# Interface mutations in a nanobody against UPF0250 protein COB33_01875

The nanobody covered a helix and its neighbouring surface on UPF0250 protein COB33_01875 from a Thiotrichaceae bacterium. The helix presented a largely hydrophobic face, flanked by an aspartate-rich loop and a separate helical segment bearing a glutamate.

Target sequence: MSGDKTETLLAFPCEFPIKAIGKQRDDLDAIVFSIVLKHVPGLSEGAVRSRPSSKGNYCSITVTFTAISQAQIEAIYHDFKDCEHITMTL

Starting nanobody (VHH) sequence: EVQLVESGGGLVQPGGSLRLSCVGSGRTSDIVAMGWYRQAPGQEPEFLARIILERYAKYADSVKGRFTISRDLAKSTVYLQMDYLKPEDTAVYYCNALLASSLRHAWGQGTQVTVSS

Residues were numbered sequentially along each chain, without an antibody numbering scheme. In the starting design, binder residues V32 (CDR1), I52 and L53 (CDR2), and L98 and L103 (CDR3) lay over target residues A30, I31, F33, S34 and I35. Binder Y37, F47, R50 and H105 met the target's acidic patch of D26, D27 and D29, while CDR2 residues 52 to 56 gathered around target E45.

All structures were computational predictions, and each outcome was calculated at the modelled interface rather than measured.

## 1. R55K

In the R55K variant, the binder's predicted hold on the target was essentially unchanged. In CDR2, R55 had packed against target E45 and formed both a backbone hydrogen bond and a salt bridge with it. Lysine kept all but the salt bridge, suggesting that the ion pair contributed little. The starting design remained the current lead.

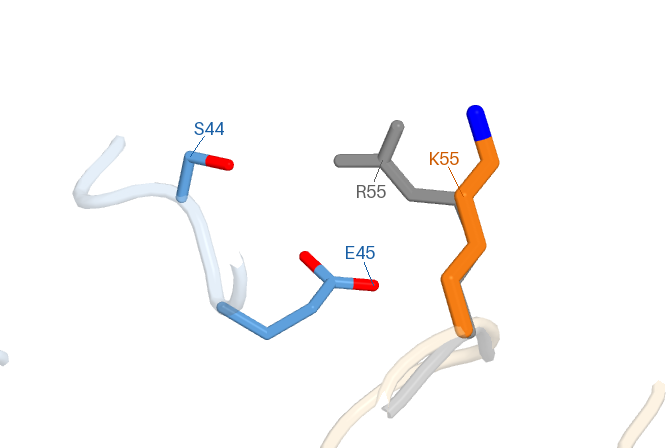
R55K beside target S44 and E45, with the old side chain in gray, the new one in orange and target residues in blue. Here and below, any dashes link polar atoms that lie close in one sampled model; the description keeps to bonds found in a majority of the models.

## 2. R55F

The complex with the binder bearing R55F was predicted to be far looser than with the current lead. With an aromatic ring replacing the arginine beside target E45, the binder could not be placed reliably, so no new contacts could be read. A rigid, nonpolar group may have been a poor neighbour for the carboxylate. The mutation was dropped.

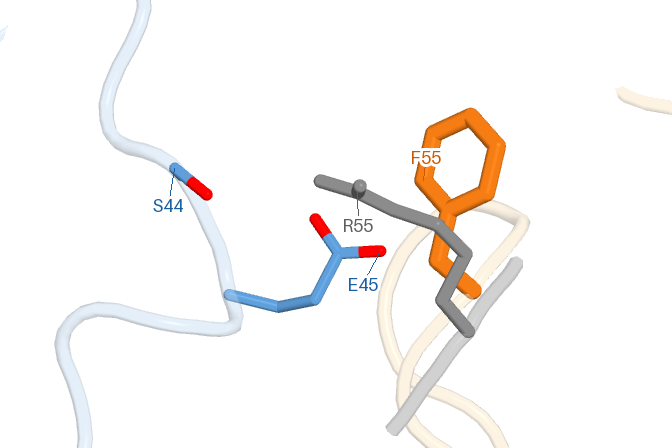
R55F beside target S44 and E45.

## 3. L103F

Predicted binding after L103F was far worse than that of the current lead. In CDR3, L103 had rested on target I35. Phenylalanine kept that contact and also reached target I31, C83 and H85, but binder V32 lost its packing on target F33, and binder I52 lost its packing on target E45. The larger ring may have shifted the binder, gaining local contacts at the expense of the wider fit. Leucine was retained.

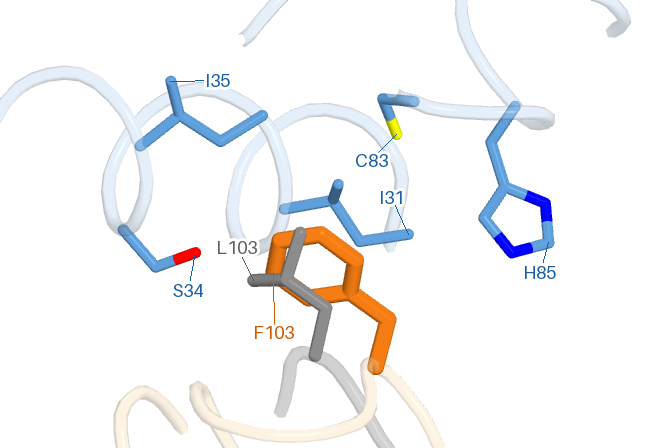
L103F with target I31, I35, C83 and H85.

## 4. A100N

As a result of A100N, predicted affinity was neither appreciably gained nor lost. The CDR3 alanine had only grazed target S34. Asparagine hydrogen-bonded to S34, packed against target K38 and made a backbone hydrogen bond with it. These additions brought no clear benefit, perhaps because the amide had to give up bonds to water. The mutation was not kept.

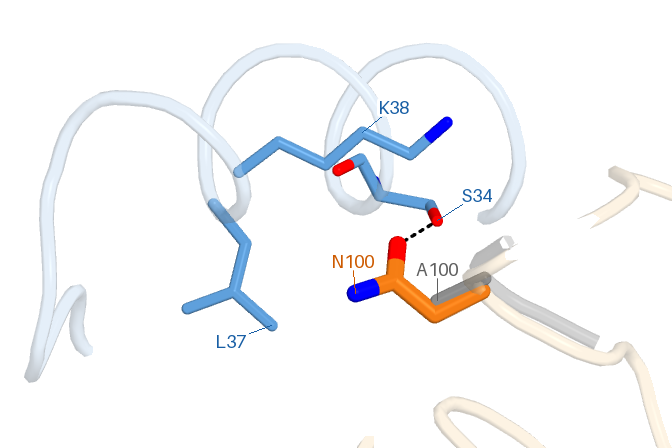
A100N with target S34, L37 and K38.

## 5. A100L

In the A100L variant, the binder's modelled hold on the target was stronger. Where alanine had scarcely reached target S34, leucine lay against S34, L37 and K38 and made a backbone hydrogen bond to K38. Asparagine had formed that backbone bond too, so the gain probably came from nonpolar packing along the helix, including the contact with L37. This design became the current lead.

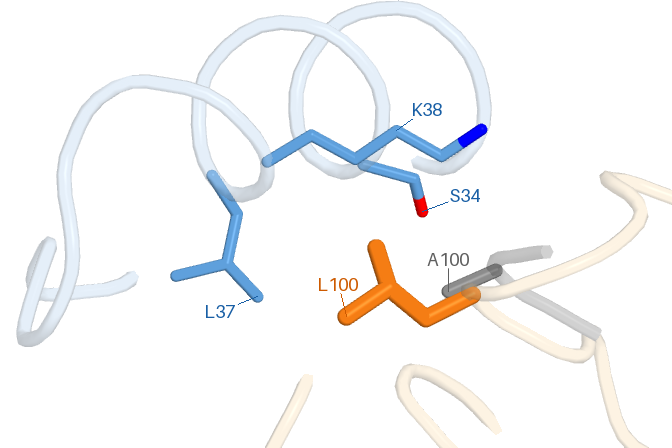
A100L with target S34, L37 and K38.

## 6. L98Y

The complex bearing L98Y was predicted to be about as tight as with the current lead. In CDR3, L98 had covered target A30 and I31, and tyrosine extended this to S34. Binder R50 moved its salt bridge from target D29 to D26 and gained contact with D27. Binder Y56 gained a hydrogen bond to target D29, while binder L103 lost contact with target I35. These changes apparently balanced, and leucine was retained.

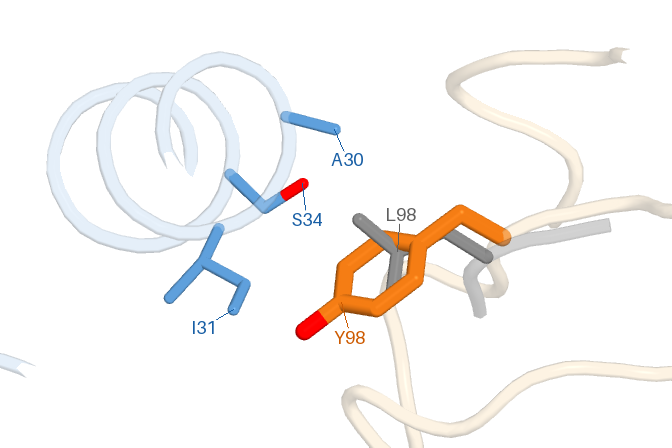
L98Y with target A30, I31 and S34.

## 7. L53D

Computed binding after L53D was far worse than that of the current lead. The CDR2 leucine had packed against target F33 and E45, whereas the aspartate design yielded no dependable binding geometry. The mutation probably removed hydrophobic cover from F33 while bringing a negative charge close to E45. It was discarded.

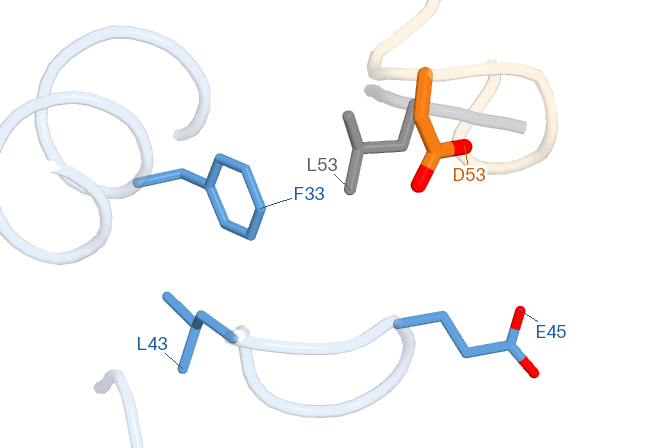
L53D with target F33, L43 and E45.

## 8. R55K with L100 present

With R55K, now made on the A100L background, predicted affinity stayed about the same. In the current lead, binder R55 made a backbone hydrogen bond and packing contact with target E45 but no longer a salt bridge. Lysine reproduced these contacts, and the two long, basic side chains again appeared interchangeable. The lead did not change.

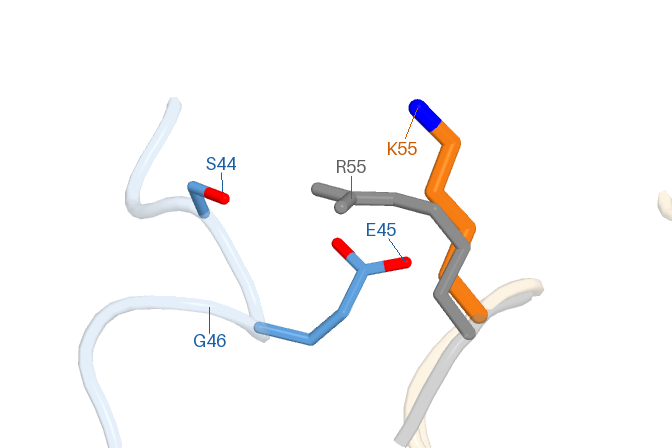
R55K with target S44, E45 and G46.

## 9. R55F with L100 present

In the R55F variant of the current lead, the binder's predicted hold was weaker. This time the binder could be placed, and phenylalanine preserved arginine's backbone hydrogen bond and packing with target E45. However, neighbouring binder Y56 lost contact with target D29, suggesting that the ring disturbed the seating of CDR2. The mutation was again dropped.

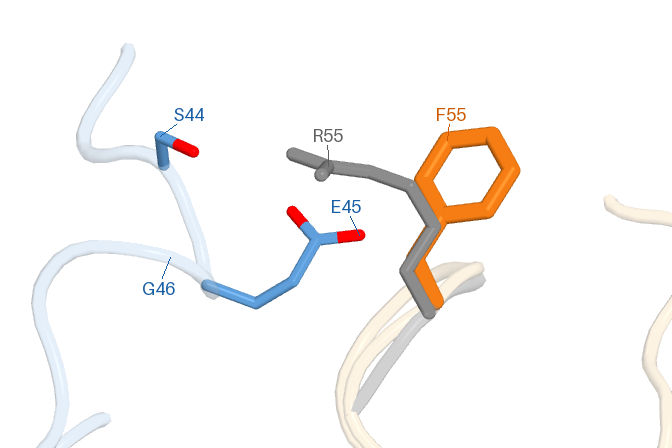
R55F with target S44, E45 and G46.

## 10. R55S

The complex with the binder bearing R55S was predicted to be tighter than with the current lead. Serine kept the backbone hydrogen bond and packing with target E45 and added a side-chain hydrogen bond to it. A short hydroxyl group plausibly engaged the carboxylate with less loss of flexibility than a long, charged side chain would. This design, carrying A100L and R55S, became the current lead.

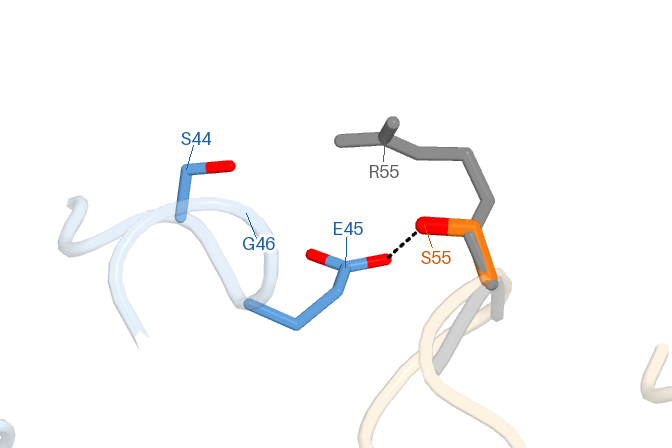
R55S with target S44, E45 and G46.

## 11. K58R

Predicted binding after K58R was better than that of the current lead. The CDR2 lysine had only brushed target R25, D26 and D29. Arginine packed against D26, hydrogen-bonded to its backbone and formed a salt bridge with D29, while binder R50 switched its salt bridge from D29 to D26. The broad guanidinium group can donate hydrogen bonds in several directions, which probably let it span the acidic patch as lysine had not. K58R joined A100L and R55S in the current lead.

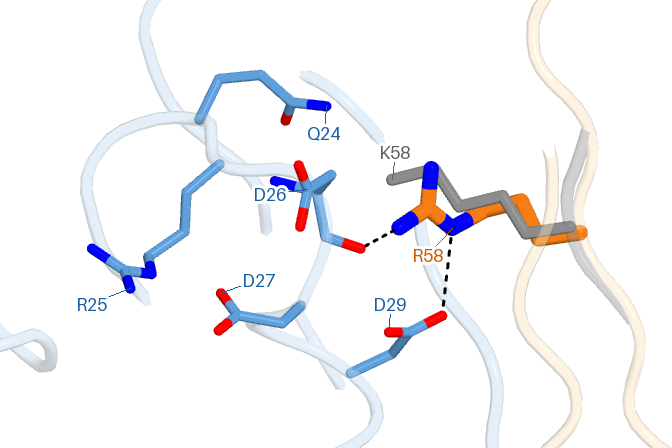
K58R with target R25, D26, D27 and D29.

## 12. E54V

As a result of E54V, computed affinity showed no clear gain or loss. Binder E54 had engaged target E45 through a backbone hydrogen bond, and valine preserved it. Since removing the negative charge made little difference, this CDR2 position seemed to contribute mainly through its main chain. The mutation was not carried forward.

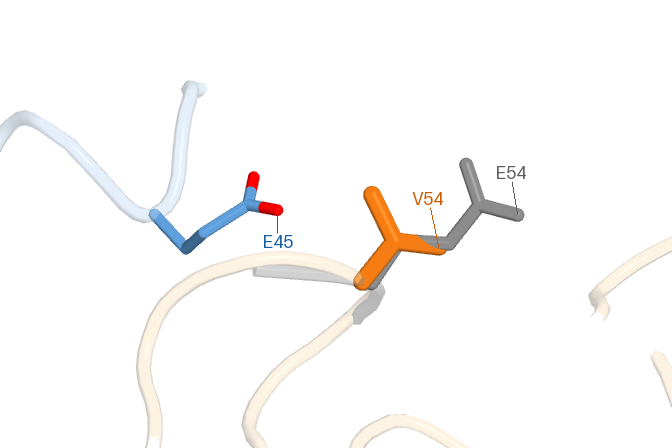
E54V beside target E45.

## 13. L100E

In the L100E variant, the binder's expected hold on the target was weaker. Leucine had spanned target S34, L37 and K38. Glutamate touched only L37 and lost the backbone hydrogen bond to K38, although binder V32 gained contact with target S34. No salt bridge with K38 appeared, which supported the view that this part of the helix rewarded nonpolar coverage. Leucine was retained.

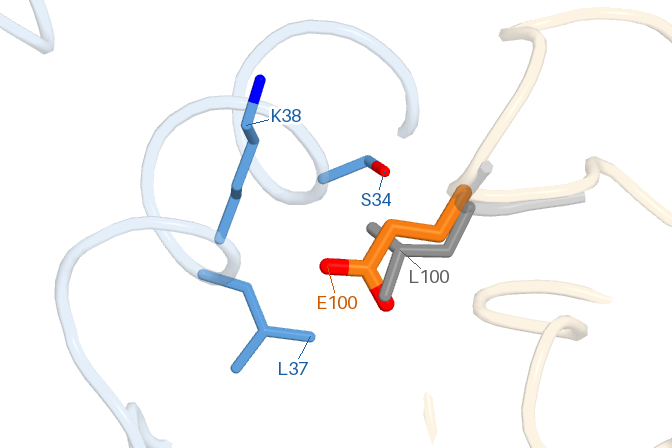
L100E with target S34, L37 and K38.

## 14. L103R

The complex bearing L103R was predicted to be looser than with the current lead. Like leucine, arginine lay against target I35, but it brought a positive charge near target K38, and binder L100 lost its backbone hydrogen bond to that lysine. Repulsion may have unsettled CDR3 on the helix. The mutation was rejected.

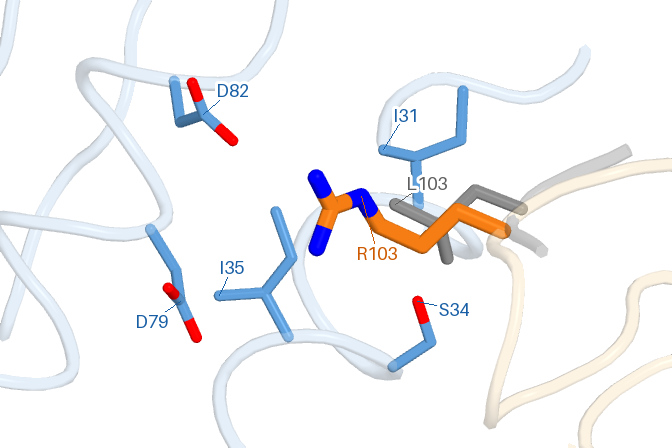
L103R with target I31, S34, I35, D79 and D82.

## 15. S55T

Modelled binding after S55T was on par with that of the current lead. Threonine reproduced serine's packing and its backbone and side-chain hydrogen bonds with target E45. The extra methyl group seemed neutral, consistent with a small hydroxyl-bearing residue being what mattered here. Serine stayed in the lead.

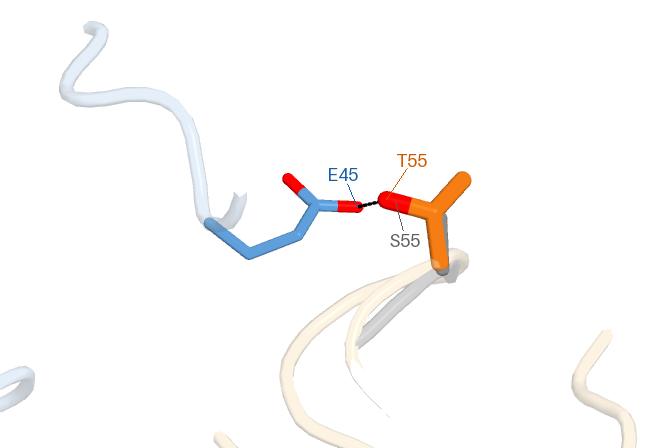
S55T beside target E45.

## 16. L53T

As a result of L53T, a large amount of predicted affinity was lost. Leucine had lain against target F33 and E45, but with threonine no reliable arrangement of the complex emerged. Because threonine is uncharged, repulsion could not account for both this result and that of L53D. Loss of leucine's reach and hydrophobic surface was the likelier common cause, and leucine was kept.

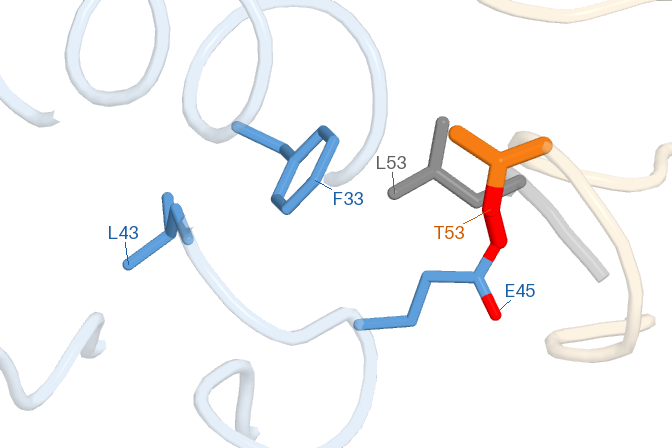
L53T with target F33, L43 and E45.

## 17. Y56V

In the Y56V variant, the binder's predicted hold was weaker. The CDR2 tyrosine had stretched across target D29, E45 and V48, whereas valine reached only E45. Binder Y37 also lost its packing on target D26, and binder R50 exchanged its hydrogen bond and salt bridge with D26 for a salt bridge with D29. The large ring thus appeared both to cover the target and to support the nearby polar network. Tyrosine was retained.

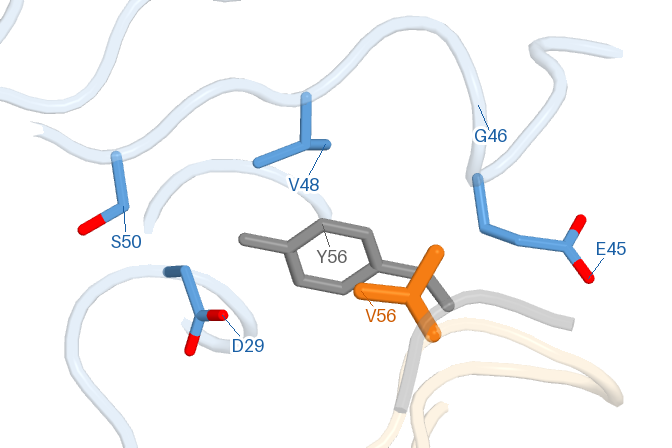
Y56V with target D29, E45, V48 and S50.

## 18. L98G

The complex with the binder bearing L98G was predicted to be far looser than with the current lead. Leucine had covered target A30 and I31, while glycine made no persistent contact. Removing the side chain probably left a gap over this hydrophobic patch and may also have made CDR3 more flexible. The mutation was discarded.

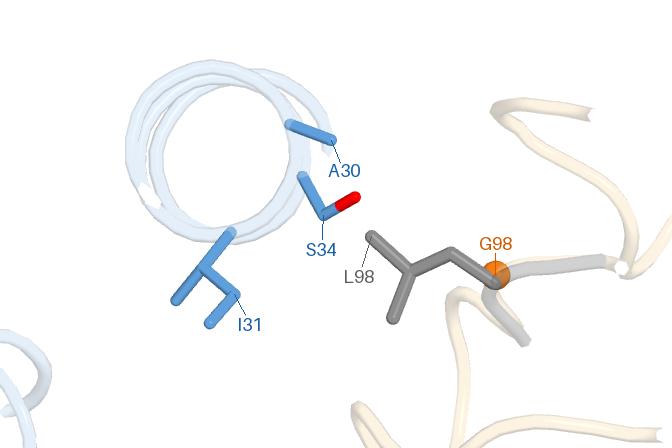
L98G with target A30, I31 and S34.

## 19. L98F

Predicted binding after L98F was comparable to that of the current lead. Phenylalanine covered target A30 and I31 as leucine had, although binder I52 lost contact with A30. Together with the tyrosine and glycine designs, this suggested that position 98 needed hydrophobic bulk but gained nothing from a side chain larger than leucine. The lead was unchanged.

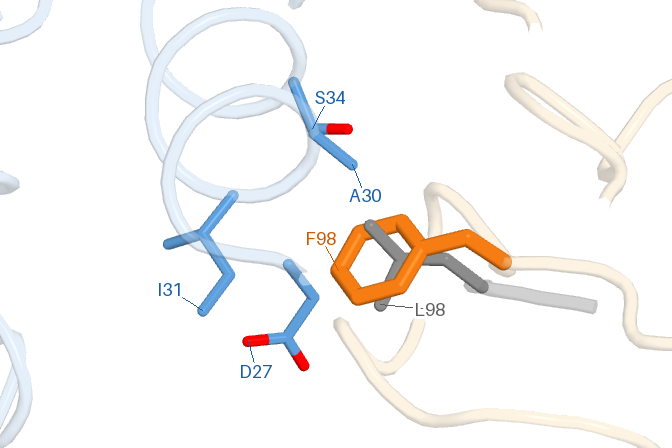
L98F with target D27, A30, I31 and S34.

## Final design

The best design carried A100L, R55S and K58R. Its predicted binding was far better than that of the starting nanobody, and its interface was modelled with confidence.

Final sequence: EVQLVESGGGLVQPGGSLRLSCVGSGRTSDIVAMGWYRQAPGQEPEFLARIILESYARYADSVKGRFTISRDLAKSTVYLQMDYLKPEDTAVYYCNALLLSSLRHAWGQGTQVTVSS

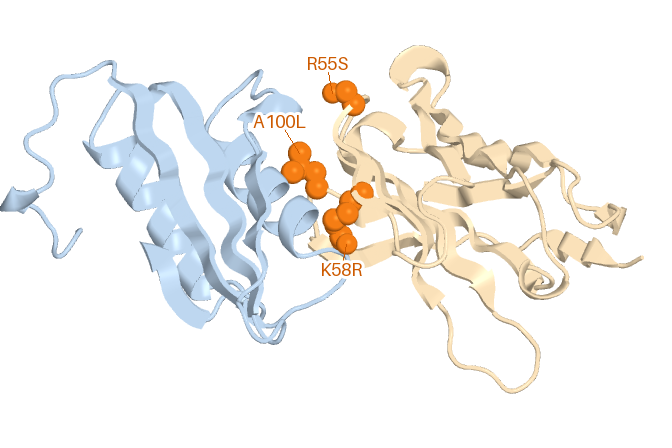
The whole final complex, with the target in pale blue, the binder in pale orange and the side chains changed by R55S, K58R and A100L as orange spheres.

## What the target wanted from a binder

Along the target helix, the predictions favored nonpolar side chains of about leucine's size: binder L53 on target F33, L98 on A30 and I31, L100 across S34, L37 and K38, and L103 on I35. Position 98 also accepted aromatic rings, whereas phenylalanine at 103 was strongly disfavored despite reaching more of the target.

At the acidic flanks, they favored well-placed hydrogen-bond donors. Target E45 was best met by the CDR2 backbone together with serine or threonine at binder position 55, while position 54 accepted either glutamate or valine. Target D26 and D29 were best met by arginine at binder position 58, alongside R50 and the large ring of Y56. Binder V32, Y37, F47, R50, I52 and H105 also contacted the target in the final design but were never mutated, so their preferences remained untested.

The predictions argued against short polar residues at binder position 53, loss of the side chain at 98, phenylalanine at 55 and a small replacement for the ring at 56. They also disfavored charged replacements for the leucines near target K38, whether glutamate at 100 or arginine at 103.